Side chains at the interface of a nanobody and DDX59

The target is the human probable ATP-dependent RNA helicase DDX59: NVRQIILWVEDPAKKKKLFEILNDKKLFKPPVLVFVDCKLGADLLSEAVQKITGLKSISIHSEKSQIERKNILKGLLEGDYEVVVSTGVLGRGLDLISVRLVVNFDMPSSMDEYVHQIGRVGRLGQNGTAITFINNNSKRLFWDIAKRVKPTGSILPPQLLNSP

The starting nanobody, numbered sequentially like the target, is: QVQLQESGGGLVQPGSSLRLSCAASGFTFDDYAMHWVRQAPGKGPEWVSSIQGSGGDTNYATSVKGRFSISRDNPSKTLYLQMNSLRPEDSAVYYCARWGYDRGRWELSGFDYRGQGTQVTVSS

Folding the sequences together gives this model.
Amino acid sequence: NVRQIILWVEDPAKKKKLFEILNDKKLFKPPVLVFVDCKLGADLLSEAVQKITGLKSISIHSEKSQIERKNILKGLLEGDYEVVVSTGVLGRGLDLISVRLVVNFDMPSSMDEYVHQIGRVGRLGQNGTAITFINNNSKRLFWDIAKRVKPTGSILPPQLLNSP
Amino acid sequence: QVQLQESGGGLVQPGSSLRLSCAASGFTFDDYAMHWVRQAPGKGPEWVSSIQGSGGDTNYATSVKGRFSISRDNPSKTLYLQMNSLRPEDSAVYYCARWGYDRGRWELSGFDYRGQGTQVTVSS
Repeated sequence: NVRQIILWVEDPAKKKKLFEILNDKKLFKPPVLVFVDCKLGADLLSEAVQKITGLKSISIHSEKSQIERKNILKGLLEGDYEVVVSTGVLGRGLDLISVRLVVNFDMPSSMDEYVHQIGRVGRLGQNGTAITFINNNSKRLFWDIAKRVKPTGSILPPQLLNSP
Repeated sequence: QVQLQESGGGLVQPGSSLRLSCAASGFTFDDYAMHWVRQAPGKGPEWVSSIQGSGGDTNYATSVKGRFSISRDNPSKTLYLQMNSLRPEDSAVYYCARWGYDRGRWELSGFDYRGQGTQVTVSS
């Protein structure tokens, strides 16, 4: 009930690919949850999304105060934000949030985290999509990703399949 | 290959109106937020206004809110700034601009894409 798409995207090309996804009318169903691997990355990318596209974008991570995080989550539910950029740590704190599109801008450091992040998608009878950017920085997880995604019928990148 | 060309500036009296235009080419105009930035002599650049790619959401600097109106026509790839109730402090070269993102993993690279500007002079 969650479509898992794995795309091969080198780090310098990730922003361009994200913006292509956000501008794709078939994929973009706000709010969109975007996961990155660090707090500074969440802040910088949310600013970039807002300034490049004009979409209402905000970051959420552990260095935000409890009051700020509560207000961001309230705003997300009320439609104040179209894109939320989060670290994986806070992904576990977002268990109650459901969206139709998740983008793992950075591949999570573990398969447990991957499962939690894509679990934000497709609740309450909604179809959902999880798109994950992968490259050689996540080589340790290639086998685990292939093992999980291959049975779903999704086409995996040849660069992942041909990796030694 | 991104090209932006501003027009519509001029010399006007305080309280007057002007409408600036910006013709865009070389990129998918609808996909990008567009911005107006101005620069007075001897001062750094000042952000004026922004508009979402779709034209839905607009934002304004406090100094121009209520007097300036940004708009866009996506079929003609044109950005506009309607400037009403002009004041001498609005005198500047006005640029239409788009953010760049060619460097780094997450960060912006600046207003890498802007035109040559159009001069607005408001004097009594």

All structures and binding changes here come from computational prediction, not from measurement.

The binder's Arg103, in CDR3, makes a backbone hydrogen bond to the target's Lys15. Is the arginine 103 to glutamate variant worth pursuing for binding? No, it is predicted to bind far worse than the start, and it cannot be placed reliably on the target. Reversing the charge may be costly in a loop that approaches several target aspartates.

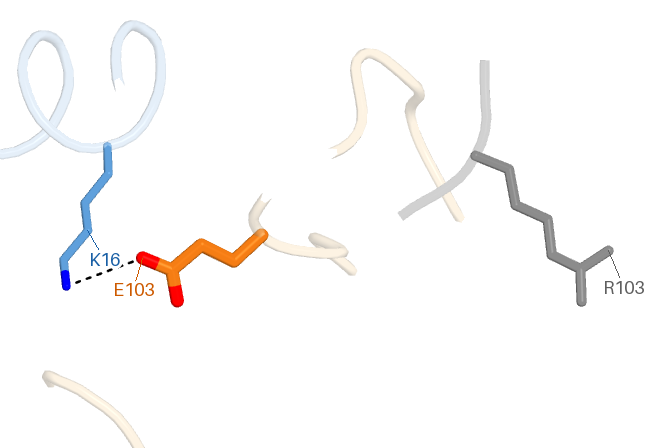
Arginine 103 to glutamate, with the old side chain in gray, the new one in orange and the target's Lys16 in blue. Each close-up shows one of several predicted models, with close polar atoms joined by dashes; the description keeps to bonds found in a majority of the models.

Does arginine 103 to asparagine, at the same backbone contact with the target's Lys15, improve binding? No, it makes predicted binding worse. The modelled complex is uncertain, so the contacts cannot say why this neutral amide falls short.

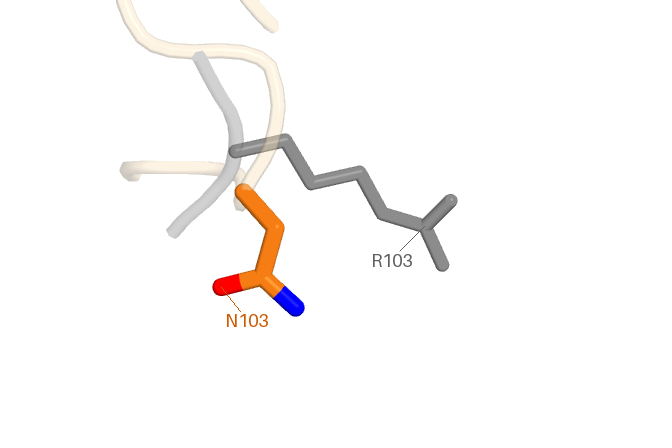
Arginine 103 to asparagine, with no target residue near enough to draw.

Is arginine 103 to serine, again at the link to the target's Lys15, favourable or unfavourable? Slightly favourable in the prediction, making this the best design so far. Ser103 keeps the backbone bond, while the binder's Leu108 loses touch with the target's Glu47. The positive charge is apparently dispensable, and a small side chain may sit more easily in this loop.

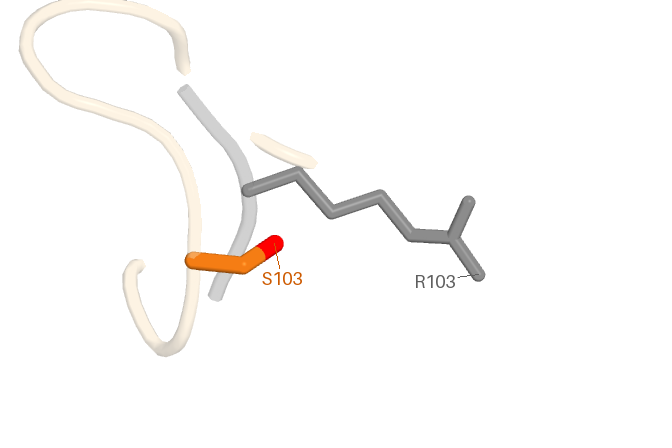
Arginine 103 to serine, with no target residue near enough to draw.

In CDR2, the binder's Gln52 rests against the target's Gly54 and hydrogen bonds to its backbone. Is glutamine 52 to valine worth pursuing? Not for binding, which is predicted to be about unchanged, so glutamine stays. Valine still touches Gly54 but cannot make the hydrogen bond, which suggests that this bond adds little.

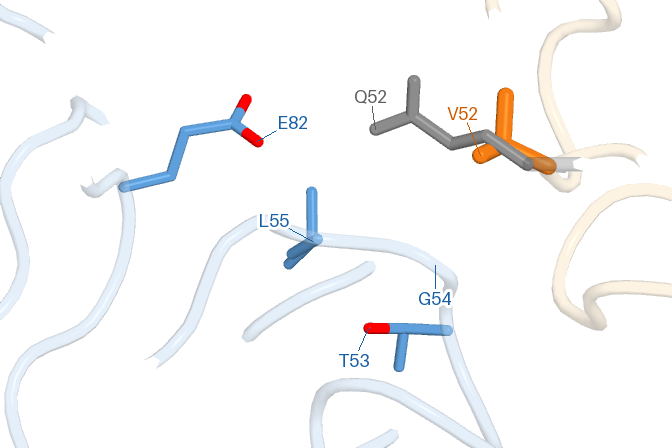
Glutamine 52 to valine, beside the target's Thr53, Gly54, Leu55 and Glu82.

The binder's Arg105, in CDR3, forms salt bridges with the target's Asp11, Asp37 and Asp106, despite lying near the target's positive Lys14. Does arginine 105 to threonine improve binding? No, computed binding is far worse, and no dependable pose emerges. Short, uncharged threonine presumably can neither reach these carboxylates nor balance their charge.

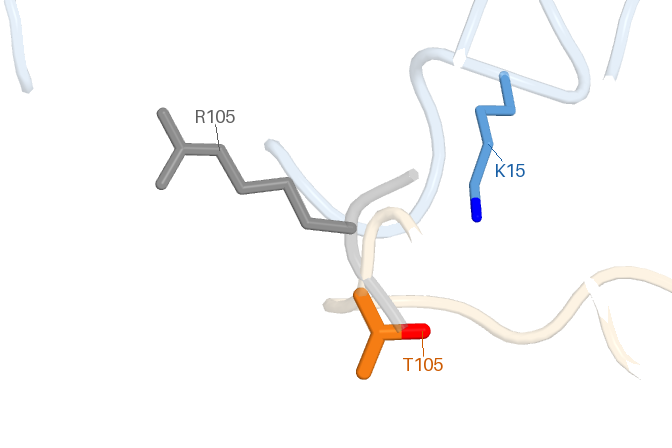
Arginine 105 to threonine, with the two binders overlaid and the target's Lys15 drawn.

Also in CDR3, Tyr101 lies against the target's Lys15, Lys16, Phe19 and Ile52. Is tyrosine 101 to tryptophan favourable or unfavourable? Strongly unfavourable for predicted binding. The new contacts are unresolved, but the larger double ring may not fit a space that suits tyrosine.

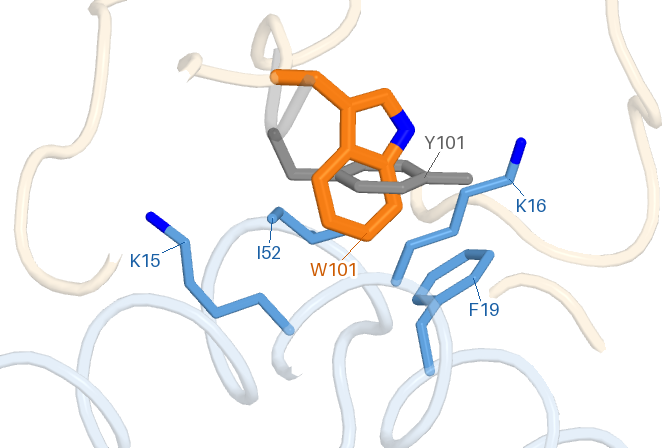
Tyrosine 101 to tryptophan, among the target's Lys15, Lys16, Phe19 and Ile52.

The binder's Gly53, in CDR2, shares a backbone-to-backbone hydrogen bond with the target's Thr53. Is the glycine 53 to alanine variant worth pursuing? No, it is expected to bind worse, and its placement is uncertain. Even a methyl group may crowd the paired backbones or restrict a bend that glycine allows.

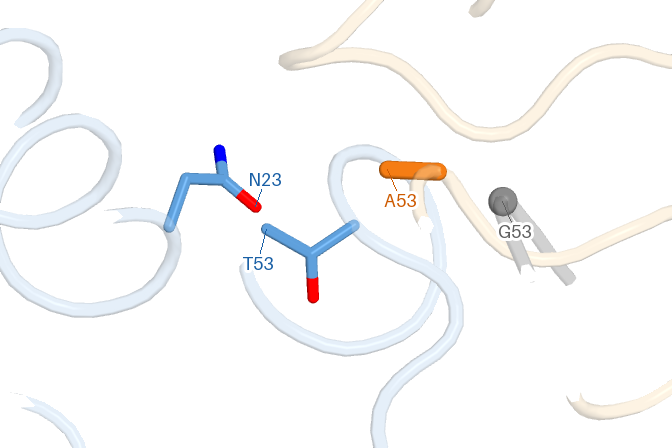
Glycine 53 to alanine, near the target's Asn23 and Thr53.

In CDR1, the binder's Ala33 bonds backbone to backbone with the target's Ile52 and touches the target's Thr53. Does alanine 33 to glycine improve binding? No, it makes modelled binding far worse, leaving no trustworthy arrangement of the two proteins. Removing the methyl probably sacrifices close packing and loosens a backbone that needs to hold still.

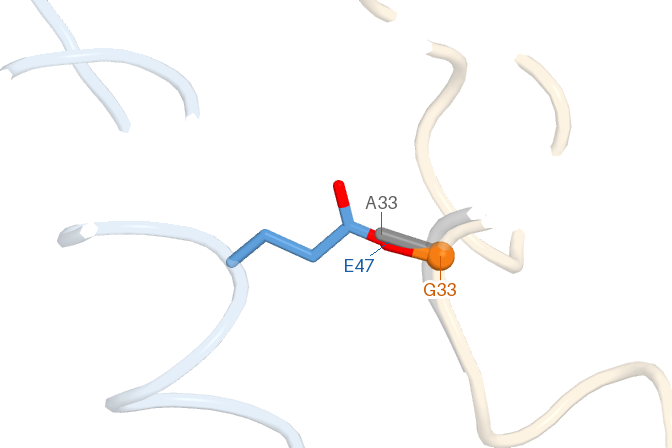
Alanine 33 to glycine, with the binders overlaid and the target's Glu47 drawn.

The binder's Gln52 still touches and hydrogen bonds to the target's Gly54. Is glutamine 52 to arginine favourable or unfavourable? Favourable: predicted binding improves, and Arg52 joins Ser103 in the best design so far. Arginine stays against Gly54 and trades the hydrogen bond for a salt bridge with the target's Glu82, while the binder's Leu108 again meets the target's Glu47. Since valine makes little difference here, the likely benefit is a positive charge on a chain long enough to reach Glu82.

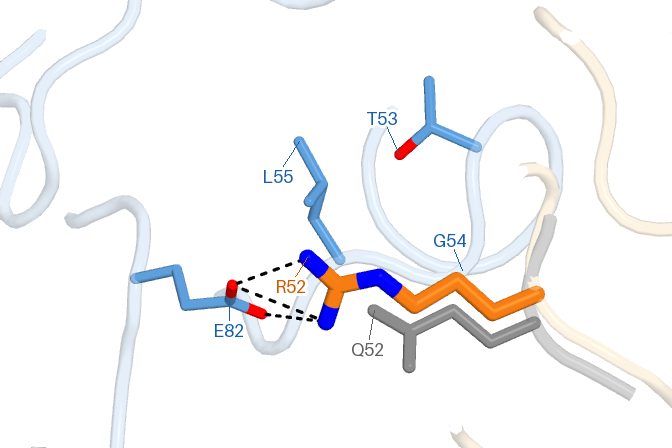
Glutamine 52 to arginine, beside the target's Thr53, Gly54, Leu55 and Glu82.

In this design, the binder's Ser103 has no consistent contact with the target. Is serine 103 to phenylalanine worth pursuing? No, the variant is predicted to bind far worse, with no clear docking position. A bulky, oily ring may disturb the loop. Size alone cannot explain this position, however, because arginine fares better than the smaller asparagine.

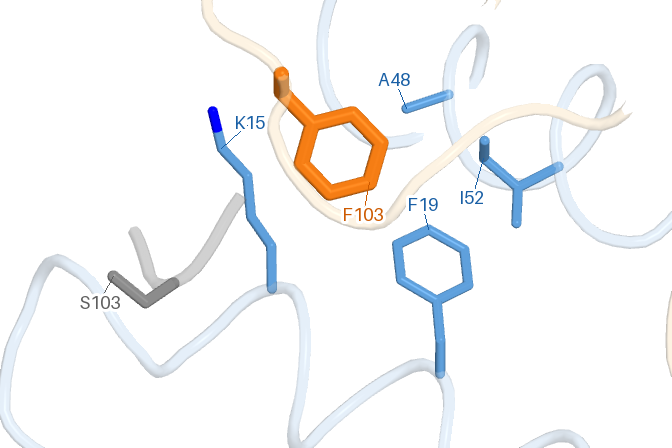
Serine 103 to phenylalanine, with the binders overlaid near the target's Lys15, Phe19, Ala48 and Ile52.

The binder's His35, in CDR1, only grazes the target's Lys51, while the binder's Tyr101 contacts the target's Lys15, Phe19 and Ile52. Does combining histidine 35 to lysine with tyrosine 101 to tryptophan improve binding? No, computed binding is far worse, and the interface is too uncertain to read. The tryptophan edit is damaging alone and could account for this, so the effect of lysine remains unknown.

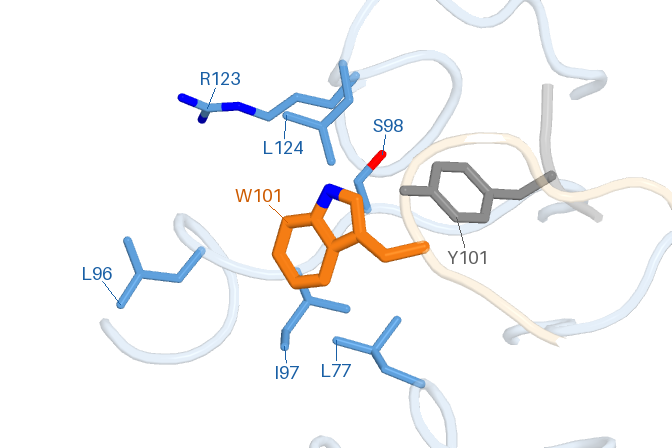
Tyrosine 101 to tryptophan in the paired variant, with the binders overlaid near the target's Leu77, Leu96, Ile97, Ser98, Arg123 and Leu124.

In CDR3, Gly104 makes a backbone hydrogen bond to the target's Lys15, and the binder's Trp106 nestles among the target's Cys38, Gly41, Leu44, Leu45 and Phe105. Is glycine 104 to tryptophan together with tryptophan 106 to histidine favourable or unfavourable? Very unfavourable in the prediction, which yields no reliable complex. Added bulk at 104 could distort the loop, and the smaller, more polar histidine could fill the pocket poorly, but the two effects cannot be separated.

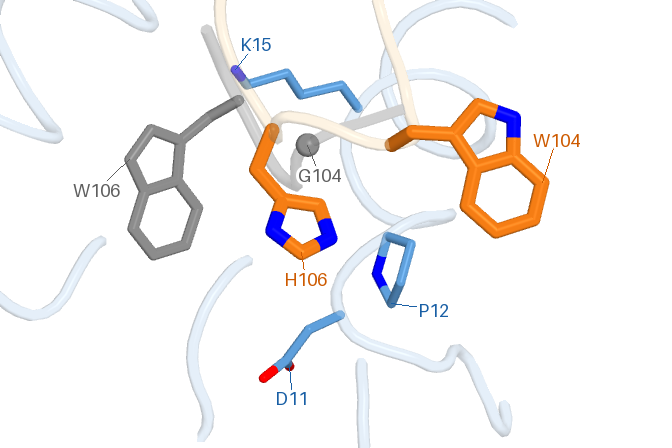
Glycine 104 to tryptophan and tryptophan 106 to histidine, with the binders overlaid near the target's Asp11, Pro12 and Lys15.

The binder's Trp99, in CDR3, leans on the target's Lys51 and Ile52, and the binder's Trp106 still occupies its mostly nonpolar pocket. Is a variant with tryptophan 99 to tyrosine and tryptophan 106 to tyrosine worth pursuing? Yes, it is predicted to bind far better, and both edits enter the best design so far.

Tyr99 keeps the same partners. Tyr106 retains the pocket contacts, adds packing against the target's Val36 and Asp106, and hydrogen bonds to the target's Asp37 and Asp106. Elsewhere, the binder's Asp31, Gly53 and Glu107 pick up contacts with the target's Asn23, Thr53 and Leu44 respectively, while the binder's Leu108 leaves the target's Glu47. A ring tipped with a hydroxyl plausibly suits an oily pocket with an acidic edge, though neither edit is tested alone, so the credit belongs to the pair.

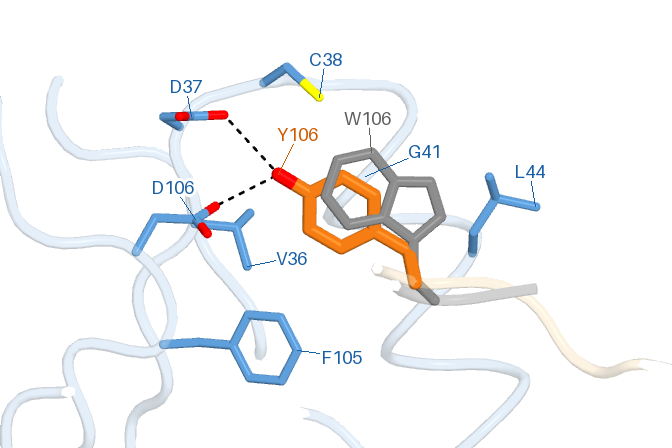
Tryptophan 106 to tyrosine, among the target's Val36, Asp37, Cys38, Gly41, Leu44, Phe105 and Asp106.

With the binder's Gly53 paired to the backbone of the target's Thr53, does glycine 53 to serine improve binding? No, it makes predicted binding worse. Serine keeps that bond and adds another to the same backbone, while the binder's Asp57 gains a salt bridge to the target's Lys56 and the binder's Asp102 a backbone bond to the target's Lys15. However, the binder's His35, Tyr99 and Ser103 lose their respective links to the target's Lys51, Ile52 and Lys15. As with alanine, a side chain here may upset the wider fit.

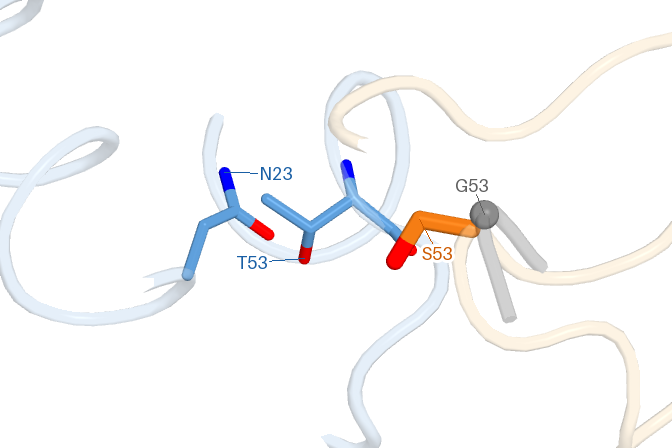
Glycine 53 to serine, near the target's Asn23 and Thr53.

The best design overall carries glutamine 52 to arginine, tryptophan 99 to tyrosine, arginine 103 to serine and tryptophan 106 to tyrosine. Its interface is confidently modelled, and it is predicted to bind far better than the start.

Its sequence is: QVQLQESGGGLVQPGSSLRLSCAASGFTFDDYAMHWVRQAPGKGPEWVSSIRGSGGDTNYATSVKGRFSISRDNPSKTLYLQMNSLRPEDSAVYYCARYGYDSGRYELSGFDYRGQGTQVTVSS

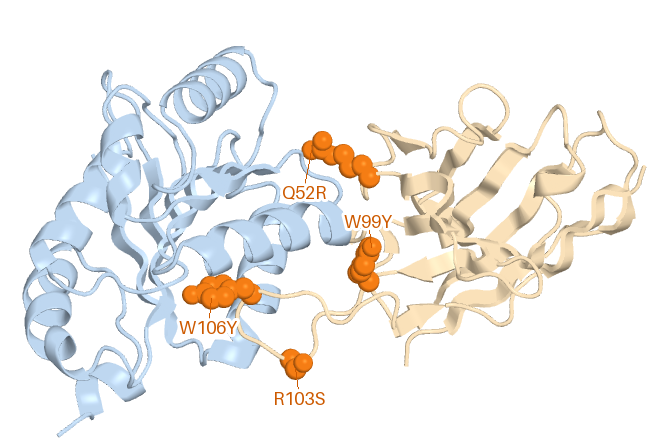
The whole final complex, with the target in pale blue, the binder in pale orange and the side chains that differ from the start as orange spheres.

Against DDX59, the predictions favour a CDR3 with Arg105 facing the target's Asp11, Asp37 and Asp106, and Tyr101 against the target's Lys15, Phe19 and Ile52. They prefer tyrosines to tryptophans at binder positions 99 and 106, taken together, the first against the target's Lys51 and Ile52 and the second offering both packing and hydrogen bonds in the pocket. In CDR2 they favour a long, positive side chain at 52 to reach the target's Glu82. Where the backbones pair, the binder does best keeping Ala33 and Gly53, and serine has a slight edge at 103.

The predictions argue against swapping the binder's Arg105 for a short neutral residue, enlarging Tyr101 to tryptophan, removing the methyl of Ala33, giving Gly53 a side chain, or placing glutamate, asparagine or phenylalanine at 103. They also disfavour tryptophan at 104 combined with histidine at 106.